The target is a SecDF P1 head subdomain domain-containing protein from Barnesiella, possibly a single domain of it: MMNRFICIPLCLFLLSVCNPKKNERPNGWYYITDRVEDSISLEPIVTINDFEEIKLDSAENLKGKFIYQITGHVAADCVEKWADATEHSIGKRIGFVFQDEVICTPCINCRIETGSFAISAQDTDIKSIYWQIVRKIHSR

The starting binder is a nanobody (VHH): QVQLVESGGGLVQPGGRLRLSCAASGFTFTPDVTQWYRQSPGTERELVAAIFGPRDDTDYGDSVKGRFTISRDNAKTTVYLEMNSLKPEDTATYYCSALGNLKEYWGRGTQVTVSS

Computed backbone of the complex, before any changes:
Amino acid sequence: MMNRFICIPLCLFLLSVCNPKKNERPNGWYYITDRVEDSISLEPIVTINDFEEIKLDSAENLKGKFIYQITGHVAADCVEKWADATEHSIGKRIGFVFQDEVICTPCINCRIETGSFAISAQDTDIKSIYWQIVRKIHSR
Amino acid sequence: QVQLVESGGGLVQPGGRLRLSCAASGFTFTPDVTQWYRQSPGTERELVAAIFGPRDDTDYGDSVKGRFTISRDNAKTTVYLEMNSLKPEDTATYYCSALGNLKEYWGRGTQVTVSS
Repeated sequence: MMNRFICIPLCLFLLSVCNPKKNERPNGWYYITDRVEDSISLEPIVTINDFEEIKLDSAENLKGKFIYQITGHVAADCVEKWADATEHSIGKRIGFVFQDEVICTPCINCRIETGSFAISAQDTDIKSIYWQIVRKIHSR
Repeated sequence: QVQLVESGGGLVQPGGRLRLSCAASGFTFTPDVTQWYRQSPGTERELVAAIFGPRDDTDYGDSVKGRFTISRDNAKTTVYLEMNSLKPEDTATYYCSALGNLKEYWGRGTQVTVSS
């Protein structure tokens, strides 16, 4: 009786436990739950692979310091999905997530029908994030 | 219509220096990113250096950091790679690449050989 118990768990244990897959969150835009801080939706609205165009922009502020932001557009086949998602999010926040880190959580004030977005954050190295996104989109 | 042409490769002794050039033609805009890759036979292609963004920010591969410098001459639409303190392991074909609106353009490459 005890020998059967030991043999059975060992075989199943090796097959099912030794190789658990890590959850890897796609980089992209997510819904934000206002009720729980840092809660993001399970599924993305769009991922970085849905981006058609991104640019790194800079501007000089009144103190003479350069600030950076990423601007871009989603691909044409994602524009209606983006518009619907932003409409559903009016008065709420959505979040851009990169490598499991929430980079920014802008408030949404209207339906965005052009597919456009911007990524900016205080105290975050936006130019490094831009470059990493470019590398990931163009990696093998 | 769009074309990237690398030049400046050649044979050099260890500890020597070379300057690679990447001349762009047919572009109606400044590329968002210009970069150098290299590849040796039997290896994967490796990023060497990149120059990007409105203020010409740069990045370098760990193996070349401190020895190589990427720069740009906007008046000539040319990107340079200054290579100092060259080592035999820098022997490779060097490729220029430019990105605009997430579209890639590639040159044909130029050979760099570091040998005594």

Residues are numbered sequentially along each chain, not by an antibody scheme. The site on the target combines strands, spanning Glu52 to Ser58 and Phe66 to Tyr68, with a helical face bearing Lys127, Tyr130, Trp131, Val134 and Arg135.

At the outset, the binder's CDR1 pairs Asp32 with target Lys55 in a salt bridge and rests Val33 and Gln35 on target Trp131. In CDR2, Phe52 touches both strand and helix, while Arg55 lies against target Phe66 and Tyr68. CDR3 places Leu102 along target Glu52 to Ile54. All structures and effects on binding described here are computed estimates, and none has been measured.

The first trial, G53S+R55I, raises predicted affinity. Binder Ile55 keeps the arginine's contacts with target Phe66 and Tyr68 and adds Ser58 and Ile67, so a compact hydrophobic side chain may suit this partly aromatic patch. Ser53, like the glycine before it, only grazes the target. The pose also shifts, bringing binder Asp32 against target Leu56 and Tyr130 while loosening some packing on the helix. Neither mutation can be credited alone, and both are carried forward as the running best.

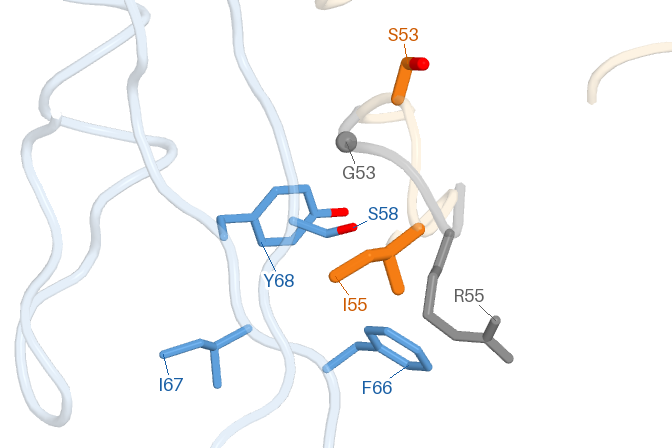
G53S+R55I near target Ser58, Phe66, Ile67 and Tyr68, with the old binder laid onto the new pose (old side chains gray, new ones orange, target residues blue). Dashes in these pictures mark polar contacts in a single prediction; only those that persist from model to model count as bonds in the text.

In the second trial, D32N+Q35E gives a better predicted binder. Binder Asn32 gives up the salt bridge to target Lys55, but keeps the hydrogen bond to Tyr130 and adds one to the backbone of Leu56. Binder Glu35 preserves the glutamine's hydrogen bond to target Trp131, and its new charge pairs with Arg135. These gains plausibly outweigh the losses, which include the salt bridge from binder Asp57 to target Lys127. Both mutations join the running best.

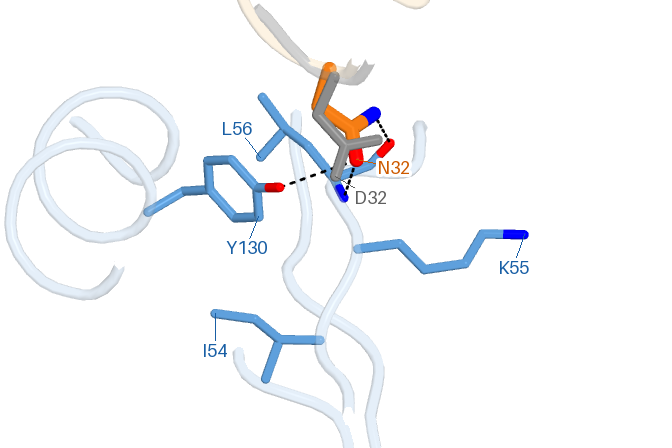
D32N beside target Ile54, Lys55, Leu56 and Tyr130.

With L99R+L102F, the third trial, predicted affinity falls sharply. In the running best, these CDR3 leucines cover separate surfaces: Leu99 lies on target Trp131, Val134 and Arg135, and Leu102 on target Phe51 to Ile54 and His138. The variant cannot be placed reliably, so repulsion from target Arg135 and crowding by the phenyl ring remain conjectures.

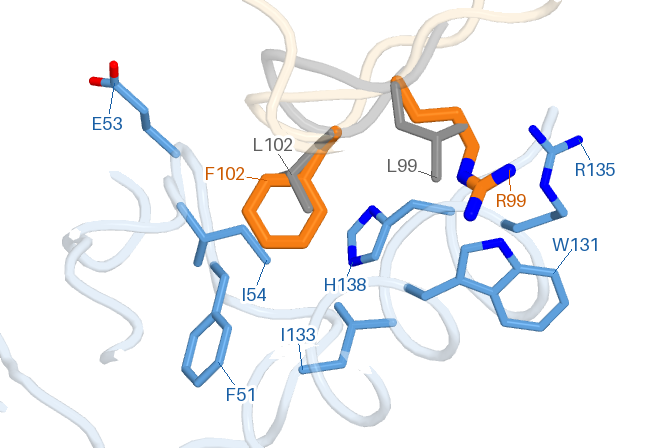
L99R+L102F overlaid on the earlier pose, with target residues including Phe51, Ile54, Trp131, Arg135 and His138.

The fourth trial combines N32D+P54H, and predicted binding is much weaker. It restores a charge beside target Lys55 and replaces the CDR2 proline that sits against target Asp57, Ser58 and Tyr68. Proline restricts the backbone, so a larger, more flexible histidine could alter the loop's shape, although there is no dependable pose to confirm this.

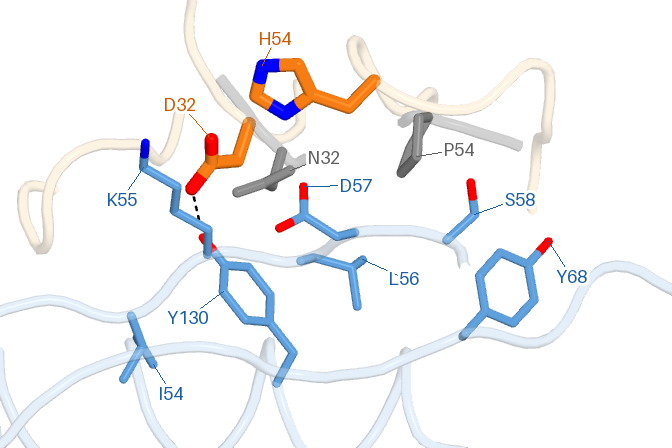
N32D+P54H with target Ile54 to Ser58, Tyr68 and Tyr130.

L99V+N101S, the fifth trial, yields a far poorer predicted binder. The shorter binder Val99 still reaches target Val134 but loses Trp131 and Arg135. Binder Ser101 forms a backbone-to-backbone hydrogen bond with target Ile54, which the asparagine hardly touched, and binder Leu102 gains some packing. These additions apparently cannot make up for reduced coverage of the helix.

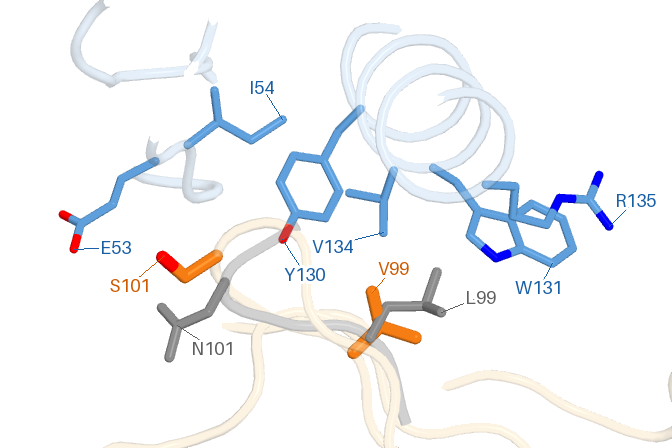
L99V+N101S among target Glu53, Ile54, Tyr130, Trp131, Val134 and Arg135.

In the sixth trial, G100I+L102S is predicted to be very harmful. Binder Gly100 only brushes target Tyr130, but a branched residue there may restrict how CDR3 bends. Serine at binder position 102 is small and polar, and would offer the target strand little of the leucine's packing. Both explanations are tentative, since the variant's placement is uncertain.

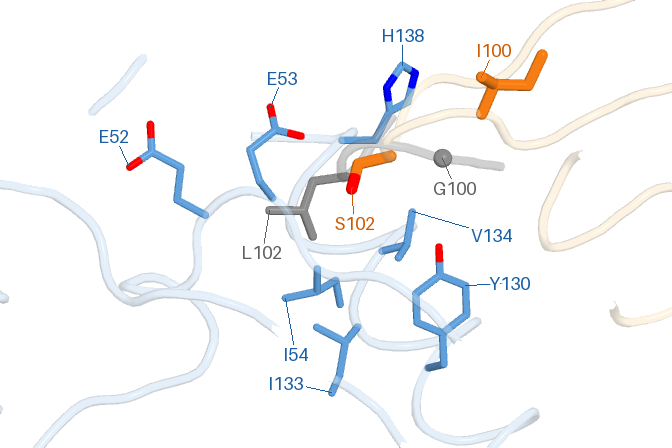
G100I+L102S near target Glu52 to Ile54, Tyr130, Ile133, Val134 and His138.

The seventh trial, D57F+L102F, greatly lowers predicted affinity. Binder Asp57 ordinarily lies against target Tyr68 and Lys127, with a backbone hydrogen bond to the tyrosine. Phenylalanine removes a negative charge near that lysine, and both mutations add bulk where smaller residues already fit. No trustworthy structure emerges to show which matters more.

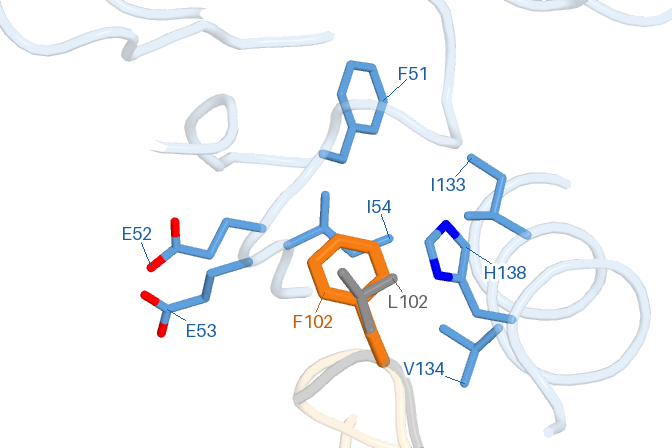
L102F overlaid on the earlier pose, beside target Phe51 to Ile54, Ile133, Val134 and His138.

Predicted affinity is lower with E35Q+G100Q, the eighth trial. Binder Gln35 still hydrogen bonds to target Trp131 but forfeits the salt bridge to Arg135, while binder Gln100 makes no more than the glycine's marginal contact with target Tyr130. New hydrogen bonds from binder Asn101 do not compensate. The result is consistent with a useful charge at position 35, although the CDR3 mutation may contribute.

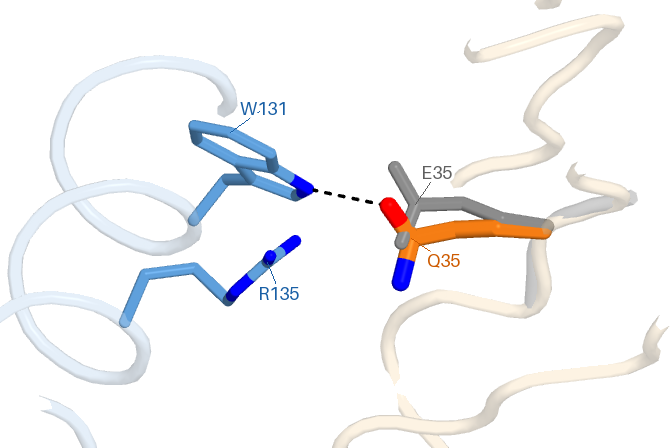
E35Q beside target Trp131 and Arg135.

The ninth trial introduces P54H+D57W, and predicted binding weakens greatly. The binder's original proline and aspartate both touch target Tyr68, and each gives way to a larger aromatic residue. CDR2 may lack room for these rings, but the modelled complex is too uncertain for its contacts to be interpreted.

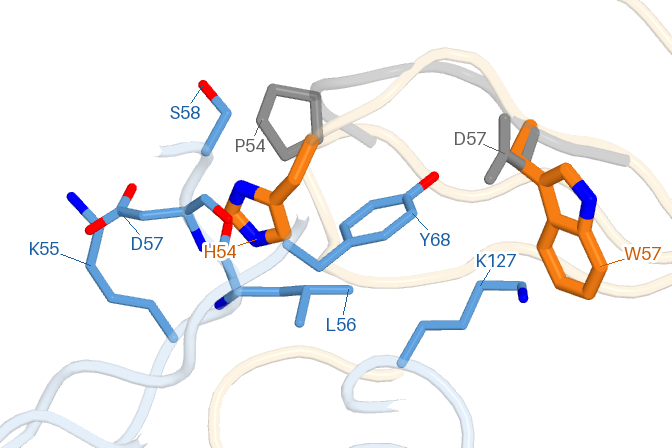
P54H+D57W overlaid on the earlier pose, near target Lys55 to Ser58, Tyr68 and Lys127.

In the tenth trial, F52A+I55M makes a much poorer predicted binder. Binder Phe52 spans the site, touching target Leu56 and Tyr68 on the strands and Lys127 and Trp131 on the helix, a reach that alanine cannot match. Methionine keeps binder position 55 hydrophobic but is more flexible than isoleucine. Loss of the ring is a plausible cause, though the mutations are not separated and no credible pose is found.

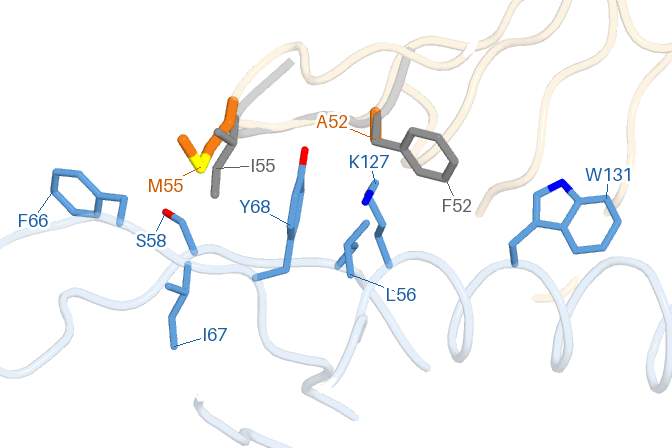
F52A+I55M overlaid on the earlier pose, with target Leu56, Ser58, Phe66 to Tyr68, Lys127 and Trp131.

N32P+D57Y, the eleventh trial, is predicted to be strongly harmful. Proline lacks the hydrogen-bonding groups of binder Asn32, which engages target Leu56 and Tyr130, and it may also distort CDR1. Tyrosine again puts a large ring at binder position 57. With the variant's position unresolved, these are arguments from chemistry alone.

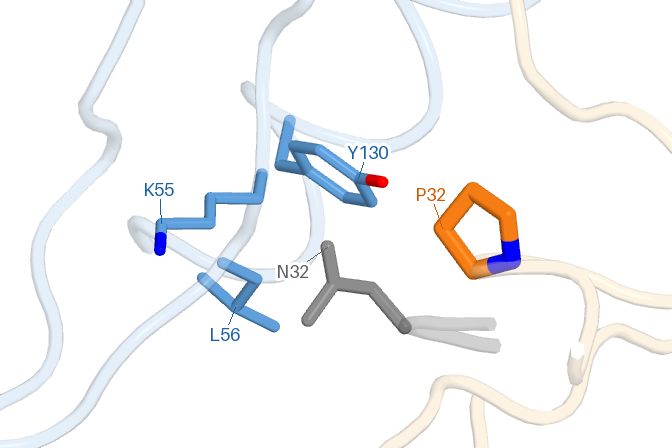
N32P near target Lys55, Leu56 and Tyr130.

With V33I+I55L in the twelfth trial, predicted affinity falls steeply. Binder Ile33 keeps target Tyr130 and adds Trp131, and binder Leu55 touches the same residues as the isoleucine did. Elsewhere, binder Phe52 loses its packing against target Tyr68, and binder Pro54 no longer meets target Ser58. CDR2 may be slightly displaced, but such modest changes do not fully explain so large a loss.

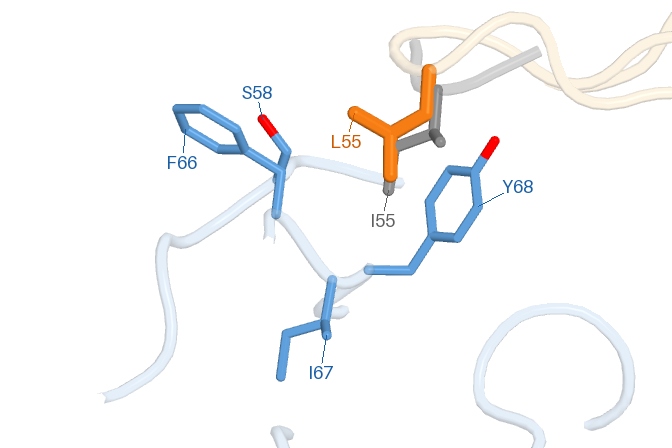
I55L with target Ser58, Phe66, Ile67 and Tyr68.

The thirteenth trial, I55F+G100D, leaves predicted binding far weaker. Phenylalanine may be too large for the place that binder Ile55 occupies against target Ser58 and Phe66 to Tyr68. Aspartate, meanwhile, adds charge to CDR3 and removes the glycine's backbone freedom. The prediction settles on no clear arrangement, leaving either cause possible.

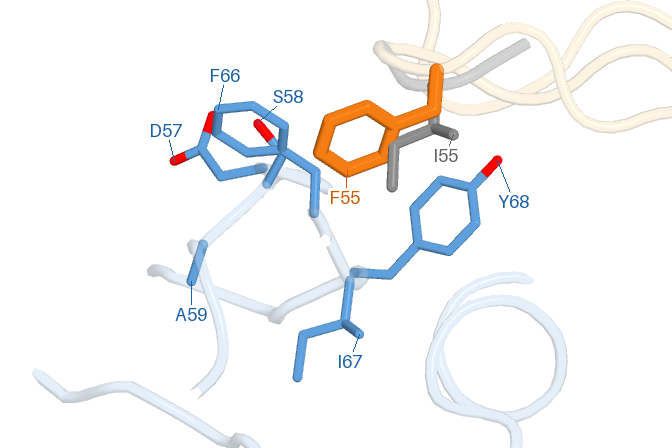
I55F overlaid on the earlier pose, beside target Asp57 to Ala59 and Phe66 to Tyr68.

In the fourteenth trial, N32D+I55L is predicted to be harmless but brings no clear gain, so the running best stands. Binder Asp32 keeps the hydrogen bonds to target Leu56 and Tyr130 and regains the salt bridge to Lys55, while binder Leu55 preserves the isoleucine's contacts. Binder Asp57 also pairs with target Lys127 again, so extra salt bridges need not raise predicted affinity. This tolerance suggests, without proving it, that P54H drives the loss in the fourth trial and V33I that in the twelfth.

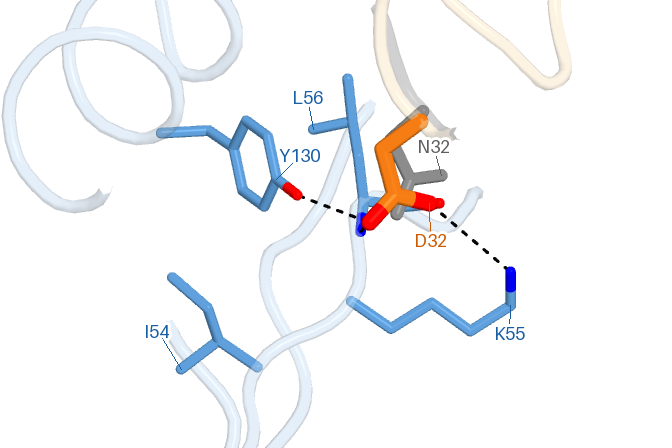
N32D beside target Ile54, Lys55, Leu56 and Tyr130.

For N32D+I55R, the fifteenth trial, predicted affinity is much lower. This variant differs from the preceding one only at binder position 55, which isolates the effect of arginine. It retains target Ser58 and Phe66 but loses Ile67 and Tyr68. Binder Phe52 and Asp57 also lose their backbone hydrogen bonds to target Tyr68, although the aspartate forms a different hydrogen bond to it. An aliphatic residue here therefore seems to help seat CDR2 against the strand.

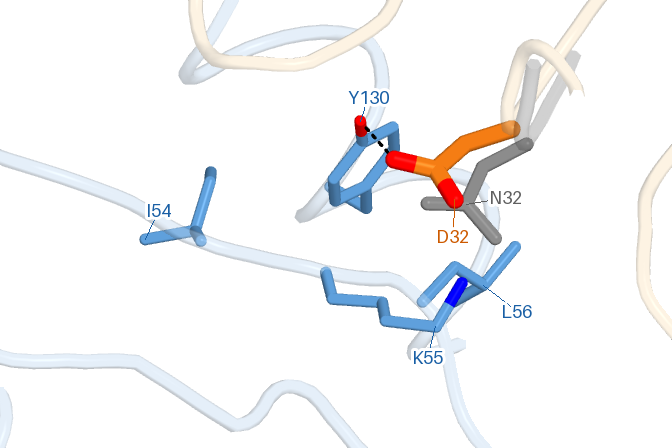
N32D with target Ile54 to Leu56 and Tyr130.

The sixteenth trial, D57Q+S97Y, produces a far poorer predicted binder. Binder Ser97 hydrogen bonds to target Arg135, and tyrosine would carry its hydroxyl much farther out, perhaps crowding the arginine. Glutamine lengthens and neutralizes binder residue 57 near target Lys127. The variant has no reliable pose against which to check either idea.

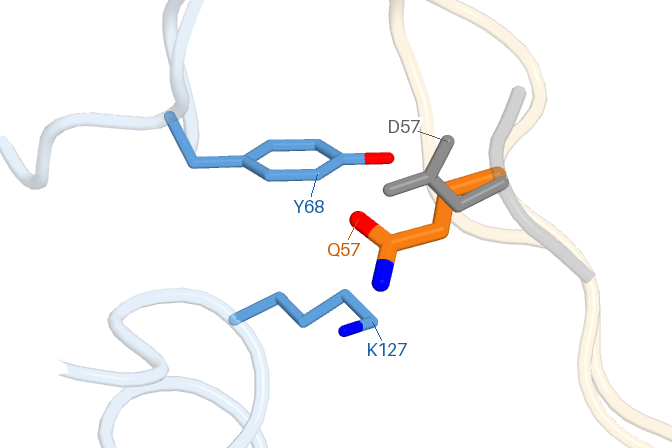
D57Q overlaid on the earlier pose, near target Tyr68 and Lys127.

With E35A+S53N, the seventeenth trial, predicted affinity falls by a wide margin. Binder Ala35 still touches target Trp131 but loses the hydrogen bond to it and the salt bridge to Arg135, while binder Asn53 remains peripheral. The binder's Val33, Leu47 and Ala50 close in on the tryptophan, yet its Phe52 loses packing with target Leu56 and the backbone bond to Tyr68. Added nonpolar contact appears a poor substitute for the lost interactions.

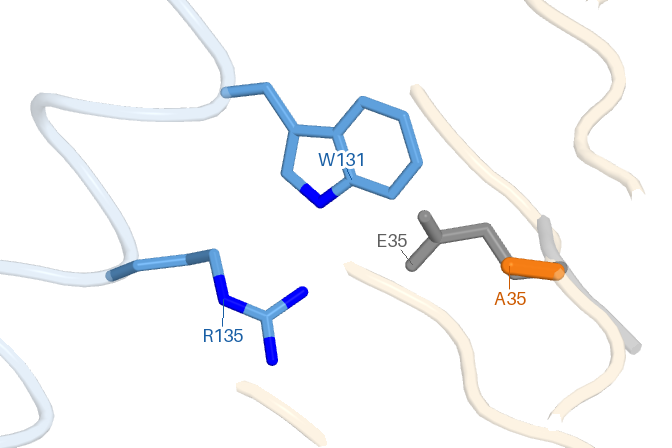
E35A beside target Trp131 and Arg135.

The best design overall is thus that of the second trial, D32N+Q35E+G53S+R55I. Its predicted binding is far stronger than that of the starting nanobody, and its interface is modelled with moderate confidence.

Its sequence is: QVQLVESGGGLVQPGGRLRLSCAASGFTFTPNVTEWYRQSPGTERELVAAIFSPIDDTDYGDSVKGRFTISRDNAKTTVYLEMNSLKPEDTATYYCSALGNLKEYWGRGTQVTVSS

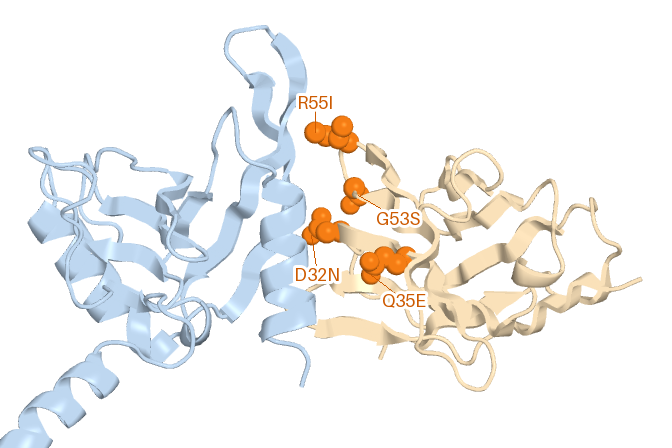
The whole final complex, with the target pale blue, the binder pale orange and the side chains of D32N+Q35E+G53S+R55I as orange spheres.

Taken together, the predictions favor a binder that holds the strands and the helix at once. On the strands, they favor isoleucine or leucine at binder position 55 against target Phe66 to Tyr68, and asparagine or aspartate at binder position 32 to hydrogen bond with target Leu56 and nearby Tyr130. The binder's aromatic Phe52 bridges the two surfaces, supported by the compact Pro54 and Asp57. On the helix, they favor glutamate at binder position 35, engaging target Trp131 and Arg135, with binder Tyr37, Ser97 and Glu104 as further polar partners for that arginine. In CDR3, Leu99 and Leu102 supply nonpolar packing on helix and strand respectively.

The clearest feature to avoid is arginine at binder position 55. Predicted binding is also weaker in variants that put aromatic rings at binder positions 54, 55, 57, 97 or 102, shorten Phe52, Leu99 or Leu102, neutralize Glu35, place proline at position 32, or enlarge Val33 or Gly100. Because these mutations occur in pairs, each preference is an inference, but together they point to closely fitting side chains and preserved hydrogen bonds over added bulk.